# Reading a nanobody interface on a bacterial monooxygenase

The target is an antibiotic biosynthesis monooxygenase from Micrococcaceae, possibly a single domain of it: MILEHARFTIHPGQEQAFEDAYQRLRGTLLQAPGCRSAQLHRSAEHEGVYLLWVGWDTVAHHTDHFPETDQGKEVIATFAPFLAGADVNHFDAEPL

The starting binder is a nanobody (VHH): QVKLQQSGGGLVQPGGSLRLSCAASESIDGVHVMGWYRQAPGNQRELVATITRDGTAMYADSVKGRFTISRDNAKNTVYLQMNNLEPGDTAVYYCNLRIFDANFGFEDYWGQGTQVTVSS

Structure prediction before any mutation:
Amino acid sequence: MILEHARFTIHPGQEQAFEDAYQRLRGTLLQAPGCRSAQLHRSAEHEGVYLLWVGWDTVAHHTDHFPETDQGKEVIATFAPFLAGADVNHFDAEPL
Amino acid sequence: QVKLQQSGGGLVQPGGSLRLSCAASESIDGVHVMGWYRQAPGNQRELVATITRDGTAMYADSVKGRFTISRDNAKNTVYLQMNNLEPGDTAVYYCNLRIFDANFGFEDYWGQGTQVTVSS
């Protein structure tokens, strides 16, 4: 079990449209093979900064398989134009 | 690698119009966004407009209703029609191509910039 930690910076003025796009796509993302959870959070400090946490069975389900699925292609293409920046990392889901 | 060739720009009076063009040296497969940024002296480069491969456009609030981005996929070219120009639109305008990977990493390609000056 892996947590994807995606920190997104959204183009100024596009924040509501991005949130609306996420709400429409959350179901699609959750249907991707190996995807177990998805949560989007606004930054408390910085307008236009978001954290997306996605649970995956393995890193390969996200990095290798997801881009080749219909779900992955739709999610990536939909989010891409909103992004001024992104920082994506993976962590073990099991806490120390 | 992909090169971006800009054309257009210049000096206009307030209320005037200009059209910028940007041609990519090849067609781009995969997820990408093309667009225009601008930079005035002493400021950071800021987004003006973007357009997706399928023609979905986004605009900075400061240019909505005055600027129109469009795209000709057969020519690998994007256009920025700028109407009702104001002195605050004075800047160097840069064409951008952003190509995304599966992890939302991206690689930017930039045109060399063109000066737009709005002065009475």

The site combines target helices (H62, T63, P67, I76 and F79 to F82), strands (F8, A84 to A86, V88) and loops (H11, Q14, L83). The nanobody meets it with all three binding loops, CDR1 to CDR3, and with framework residue L47. Numbering runs sequentially along each chain and follows no antibody scheme.

Every structure and change in binding here is computed, not measured. Each variant mutates the working design, the best binder so far, and is compared with it.

## The three loops across the site

In the binder's CDR2, T52 rests on target P81 and Y59 makes a backbone hydrogen bond with target Q14. In CDR3, A102 touches target P67. Is predicted binding gained or reduced with T52Y, Y59F and A102P?

Sharply reduced, and no reliable pose emerges. Tyrosine may crowd P81, or proline may constrain CDR3, but the mutations cannot be judged separately.

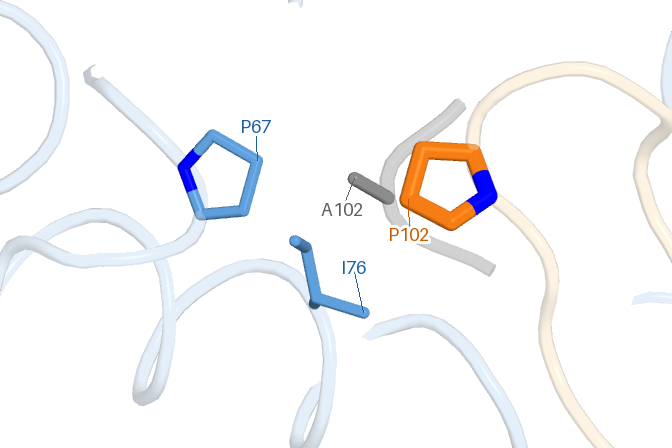
A102P laid onto the earlier pose near P67 and I76, with the old side chain gray, the new one orange and target residues blue. Dashes in these pictures mark polar contacts in a single prediction; the text follows the consensus of the predictions, so the two can differ.

The binder's N103 grazes target H62, T63 and V88. Its F104 sits among target F8, I76, F79 and L83, and its F106 lies on target G85. What is the predicted outcome of N103Y, F104Y and F106R?

A large reduction, with the binder's placement uncertain. Changing three nearby residues at once may disturb how the loop sits.

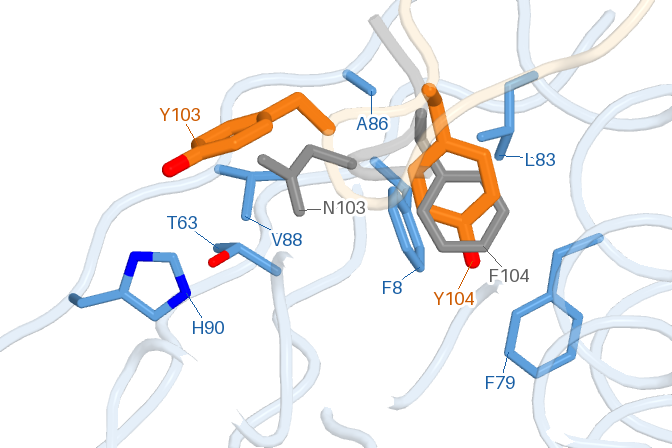
F104Y and N103Y with target F8, T63, F79, L83 and V88.

Binder F104 occupies the hydrophobic pocket formed by target F8, I76, F79 and L83. Is any binding benefit expected from F104A?

None. It is a severe predicted liability and leaves no dependable pose. A lone methyl group probably cannot fill the pocket, which suggests this position is an anchor.

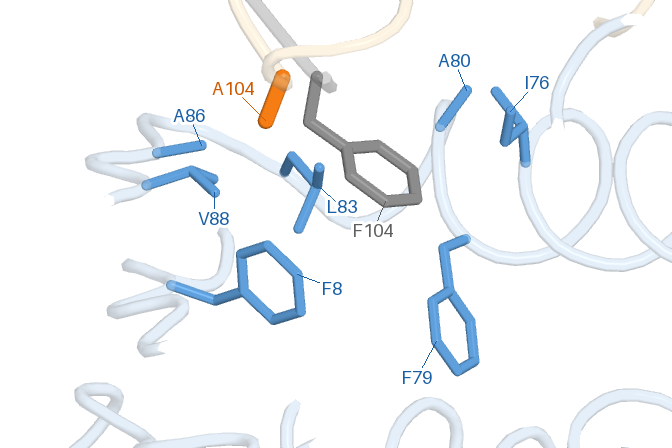
F104A amid target F8, I76, F79 and L83.

In CDR3, R98 hydrogen-bonds to the backbone of target L83 and A84. What is the verdict on R98L?

Unfavorable: much weaker predicted binding, without a settled pose. Leucine is shorter and uncharged, and it likely suits exposed backbone less well than a long, polar side chain does.

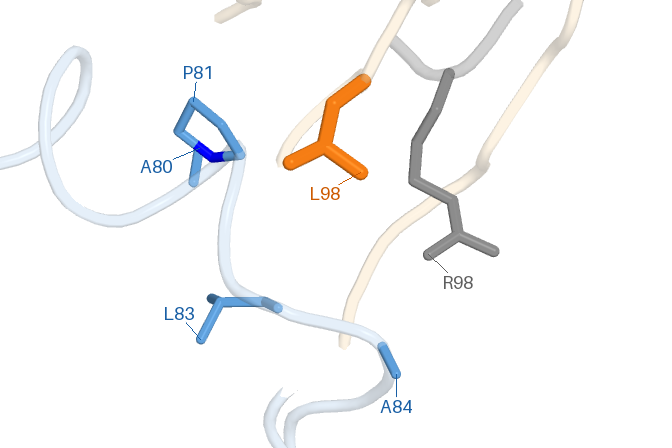
R98L beside target L83 and A84.

In CDR1, V33 lies against target A80 and P81. Binder Y59 has its backbone bond with target Q14, and binder F100 covers target A80 and L83. Should we worry about V33I, Y59W and F100L?

Yes, binding is predicted to worsen. I33 and W59 retain the old contacts, while L100 keeps A80 but loses L83. The shorter reach at 100 is a possible cause, though it is not isolated.

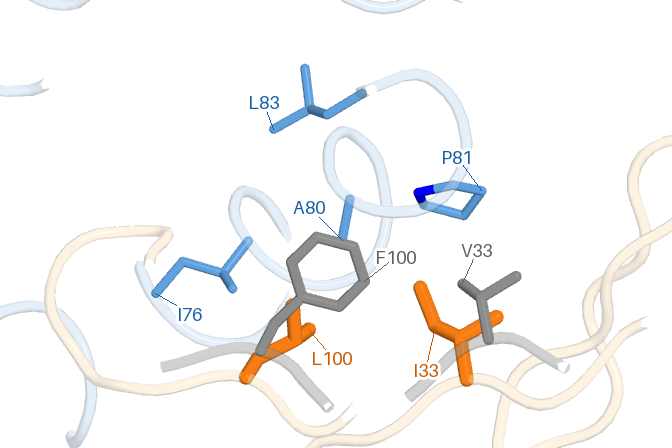
V33I and F100L with target A80, P81 and L83.

In CDR2, M58 nestles against target Q14, P81 and F82. Binder F100 meets target A80 and L83, and binder D101 skims target I76. Does predicted binding rise or fall with M58L, F100Y and D101I?

It falls steeply. The complex is too uncertain for its contacts to identify a cause.

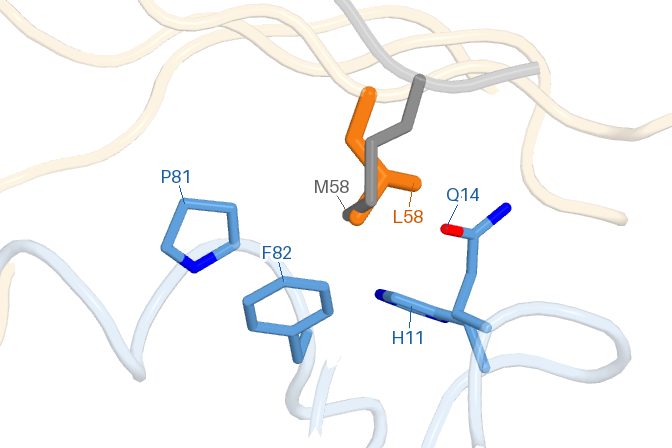
M58L near target Q14, P81 and F82.

## CDR3 and its neighbors around P67 and I76

The methyl group of binder A102 presses against target P67. What is the modelled outcome of A102G?

An improvement, and this becomes the working design. G102 only brushes P67 and I76, but its neighbors gain. N103 now hydrogen-bonds to the backbone of target T63 and also bonds with target H62, while F104 reaches target V88. Glycine's small size and backbone freedom probably let the loop settle more closely.

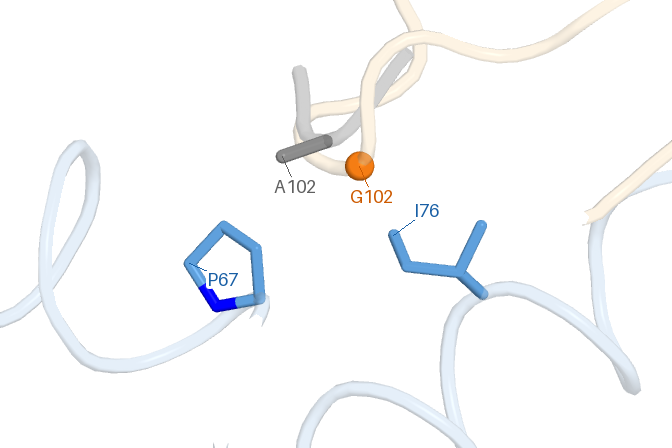
A102G next to target P67 and I76.

Binder G102 makes only glancing contact with target P67 and I76. Is there any predicted benefit from G102N?

No, it is a liability. N102 makes firmer contact with P67, but binder N103 loses both hydrogen bonds and binder F104 loses target V88. A side chain here seems to cost the neighbors more than it contributes.

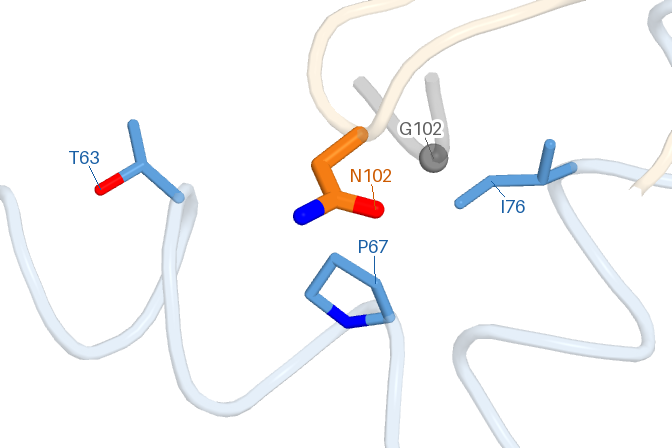
G102N with target T63, P67 and I76.

In the working design, F100 rests on target A80, G102 skims target P67 and I76, and N103 bonds with target H62 and T63. What is the verdict on F100V, G102F and N103Q?

Unfavorable: far weaker predicted binding. V100 keeps A80, and F102 leans on T63 and P67. Binder F104 trades target V88 for A86, and binder F106 picks up target L83. Q103, however, forms neither hydrogen bond and merely grazes target T63, V88 and H90. Bulk at 102 may displace the loop, although all three mutations could contribute.

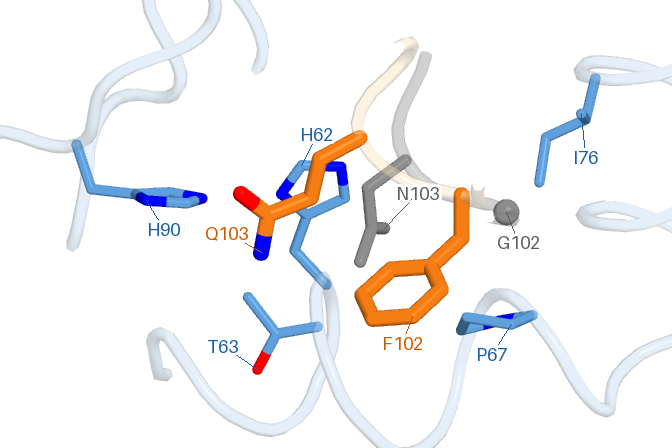
N103Q and G102F near target H62, T63, P67 and H90.

In CDR1, V31 touches target I76 and A77. Binder N103 bonds with target H62 and T63, and binder F104 fills the pocket out to target V88. Might V31I, N103S and F104L harm binding?

Yes, they are predicted to weaken it. I31 keeps both contacts, and L104 still meets target F8, I76, F79 and L83, though not V88. S103 is left with faint contacts and no hydrogen bonds. Either loss could account for the decline.

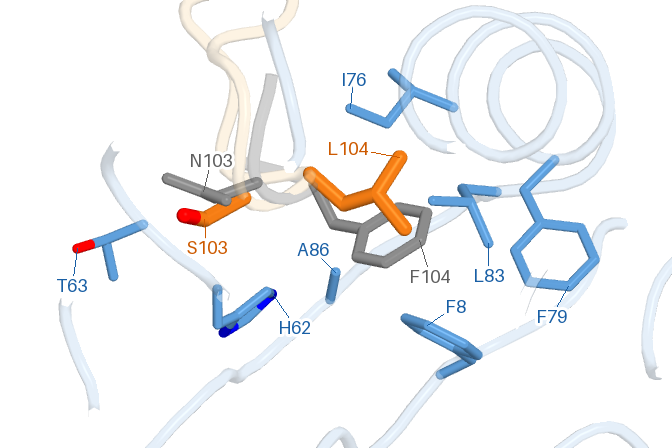
F104L and N103S with target F8, H62, T63, I76 and F79.

Binder F100 sits on target A80, G102 lies near target P67, and N103 bonds with target H62 and T63. Is predicted binding gained or reduced with F100Y, G102R and N103L?

Greatly reduced, with no trustworthy pose. Arginine adds bulk at 102 and leucine cannot make asparagine's side-chain hydrogen bonds. Both are plausible costs, and a role for Y100 cannot be excluded.

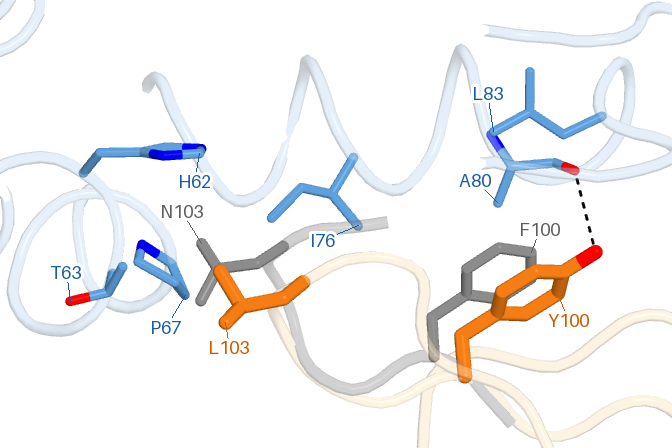
N103L and F100Y with target H62, T63, A80 and L83.

Binder V31 contacts target I76 and A77, G102 brushes target P67 and I76, and F106 covers target G85. What outcome is predicted for V31P, G102F and F106Y?

A large reduction, and the binder finds no clear position. The result fits a preference for a small residue at 102, but proline in CDR1 or the added hydroxyl at 106 could also matter.

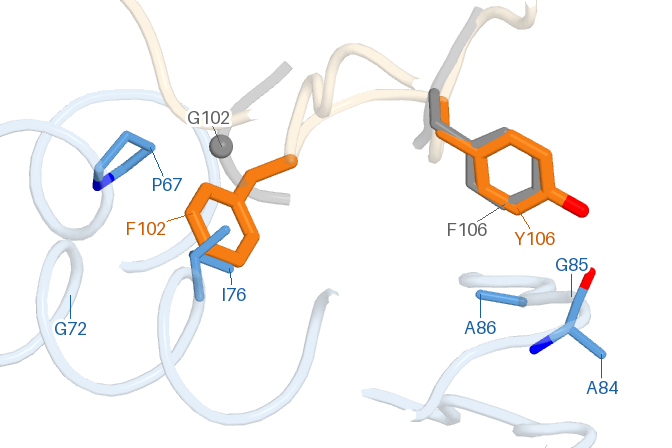
G102F and F106Y laid onto the earlier pose near target P67, I76 and G85.

The binder's V31 and V33 lie along target I76, A77, A80 and P81, while its F106 lies over target G85. Is any benefit expected from V31S, V33L and F106G?

None. Predicted binding drops heavily and the pose is unresolved. Serine and glycine strip nonpolar surface from two separate patches, which may be too much to lose together.

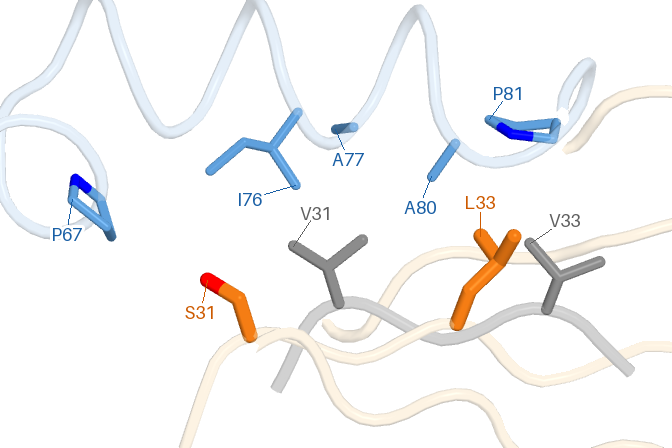
V33L and V31S along target I76, A77, A80 and P81.

## The target's strands, the pocket and the P81 patch

Binder R98 bonds to the backbone of target L83 and A84, N103 bonds with target H62 and T63, and G105 has no steady contact. What is the verdict on R98K, N103T and G105R?

Favorable: stronger predicted binding, so all three enter the working design. K98 only grazes L83 and A84, and T103 lies against H62 and T63 without the former bonds. R105 rests on target V88 and hydrogen-bonds to its backbone. Binder F100 regains target L83 and F106 adds target A84, while V31 loses target A77 and F104 loses V88.

The new link to the strand may offset the lost bonds, though no mutation can take sole credit. Arginine's bonds at 98 appear dispensable in this setting, perhaps because lysine preserves the charge that leucine lacks.

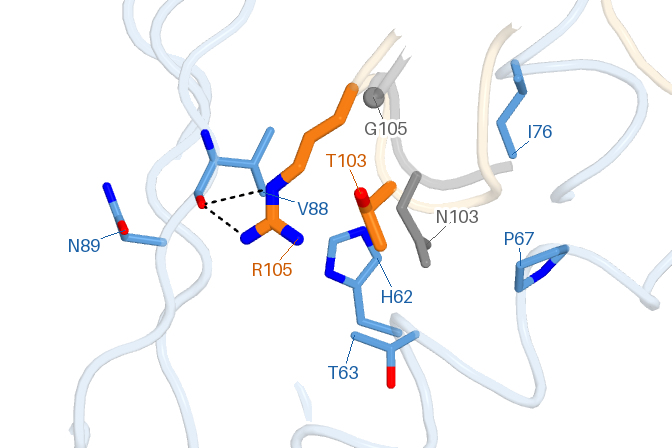
N103T and G105R with target H62, T63, V88 and N89.

Binder M58 fits against target Q14, P81 and F82. Should we worry about M58I?

No, it seems to leave predicted binding alone. I58 touches the same residues, and binder V31 recovers target A77. The patch apparently accepts another aliphatic side chain of similar size. With no clear gain, the working design keeps methionine.

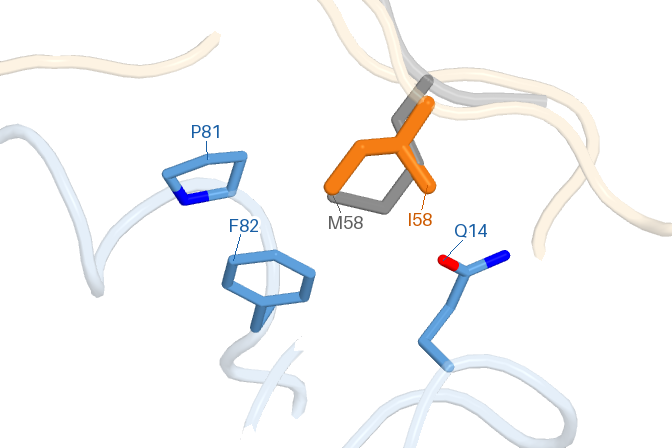
M58I against target Q14, P81 and F82.

Binder F104 now contacts target F8, V75, I76, F79 and L83. Is predicted binding gained or reduced with F104Y?

Gained, and the mutation is carried forward. Y104 gives up L83, keeps the others and adds target L52 and V88. No hydrogen bond appears, so the benefit probably comes from a longer side chain fitting the pocket differently. The earlier loss with F104Y may therefore reflect its companion mutations or the different loop around it.

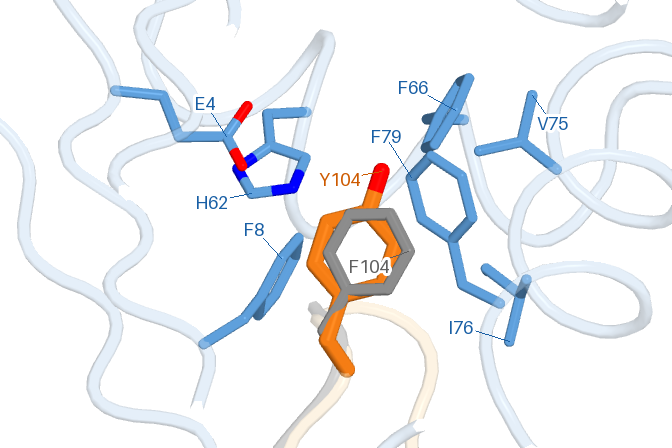
F104Y with target F8, H62, F66, V75, I76 and F79.

Binder Y104 touches target F8, L52, V75, I76, F79 and V88, whereas binder A57 and E107 have no steady contacts. What is the modelled outcome of A57T, Y104L and E107T?

An improvement, giving a new working design. L104 keeps F8, I76 and F79 and exchanges the rest for target A80 and L83. Binder F106 extends to target A86. Neither threonine holds a contact, so any effect of theirs is presumably indirect. The pocket evidently can accommodate leucine, but leucine also appeared in a weaker variant, and the contacts do not show which mutation helps here.

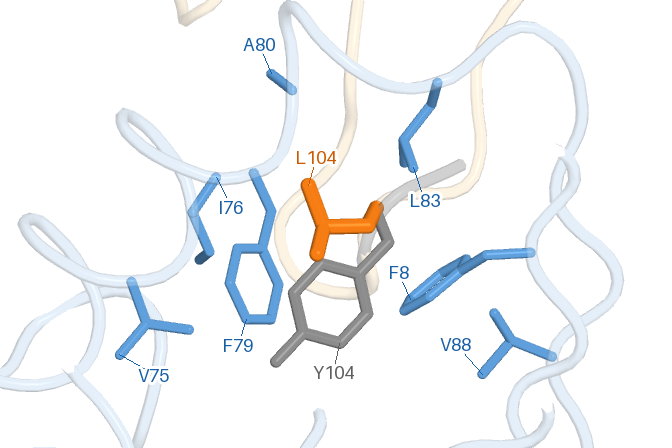
Y104L among target F8, I76, F79, A80 and L83.

Binder M58 still lies against target Q14, P81 and F82. Is any binding benefit predicted from M58Y?

None. It is a major liability, even though Y58 keeps P81 and F82 and hydrogen-bonds to Q14. Binder Y37, T50 and T52 pick up target H11, P81 and A77, respectively, but binder V33 and T52 lose P81 and binder F100 loses target L83. The rigid ring seems to shift the whole nanobody, at a cost the new bond does not repay.

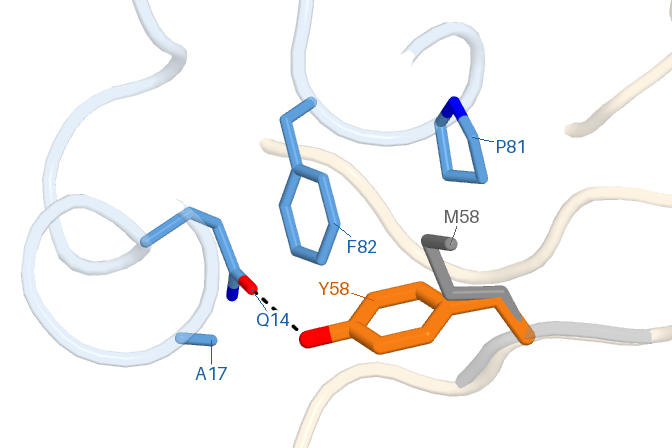
M58Y near target Q14, P81 and F82, with the old binder laid onto the new pose.

Binder R105 lies on target V88 and hydrogen-bonds to its backbone. What is the verdict on R105F?

Unfavorable: much weaker predicted binding. F105 loses V88 and only brushes target A86. Phenylalanine has no side-chain donor for the strand's backbone, and its ring may be awkward here. This supports a real contribution from arginine.

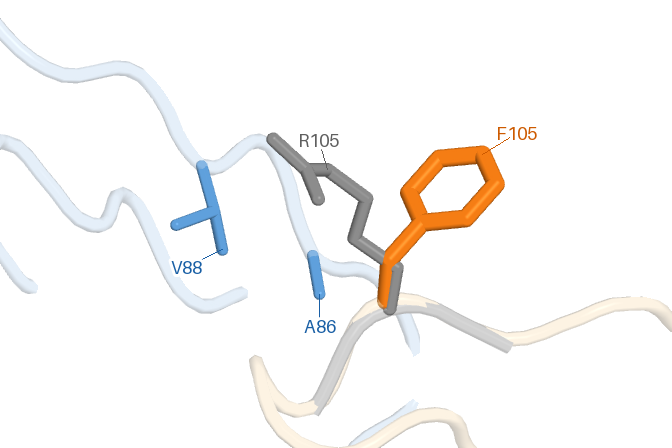
R105F beside target A86 and V88.

## What this target wants from a binder

The best design carries A57T, R98K, A102G, N103T, F104L, G105R and E107T: QVKLQQSGGGLVQPGGSLRLSCAASESIDGVHVMGWYRQAPGNQRELVATITRDGTTMYADSVKGRFTISRDNAKNTVYLQMNNLEPGDTAVYYCNLKIFDGTLRFTDYWGQGTQVTVSS

Its interface is modelled with confidence, and its predicted binding is far better than the starting nanobody's.

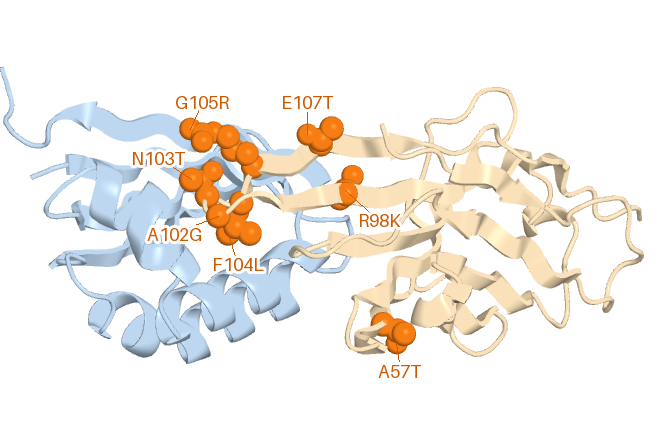
The whole final complex, with the target pale blue, the binder pale orange and side chains that differ from the start as orange spheres.

The predictions favor a CDR3 anchored by a sizable hydrophobic residue at 104, set among target F8, I76 and F79. Phenylalanine, tyrosine and leucine can each serve, depending on the rest of the binder. Glycine is preferred at 102, and threonine at 103 fits against target H62 and T63. Arginine at 105 links to the backbone of target V88. Phenylalanines at 100 and 106 cover target A80 and L83 and the A84 to A86 strand, although neither was changed on its own. Position 98 appears to want a long, positively charged side chain.

Outside CDR3, the favored design uses modest side chains: V31 on target I76, V33 on target A80 and P81, T52 on P81, and L47 on target H11. Methionine or isoleucine at 58 suits target Q14, P81 and F82.

The predictions argue against emptying the pocket at 104, adding a side chain at 102, using leucine at 98, or placing tyrosine at 58 or phenylalanine at 105. They also disfavor gaining one contact at the expense of the fit of the residues around it.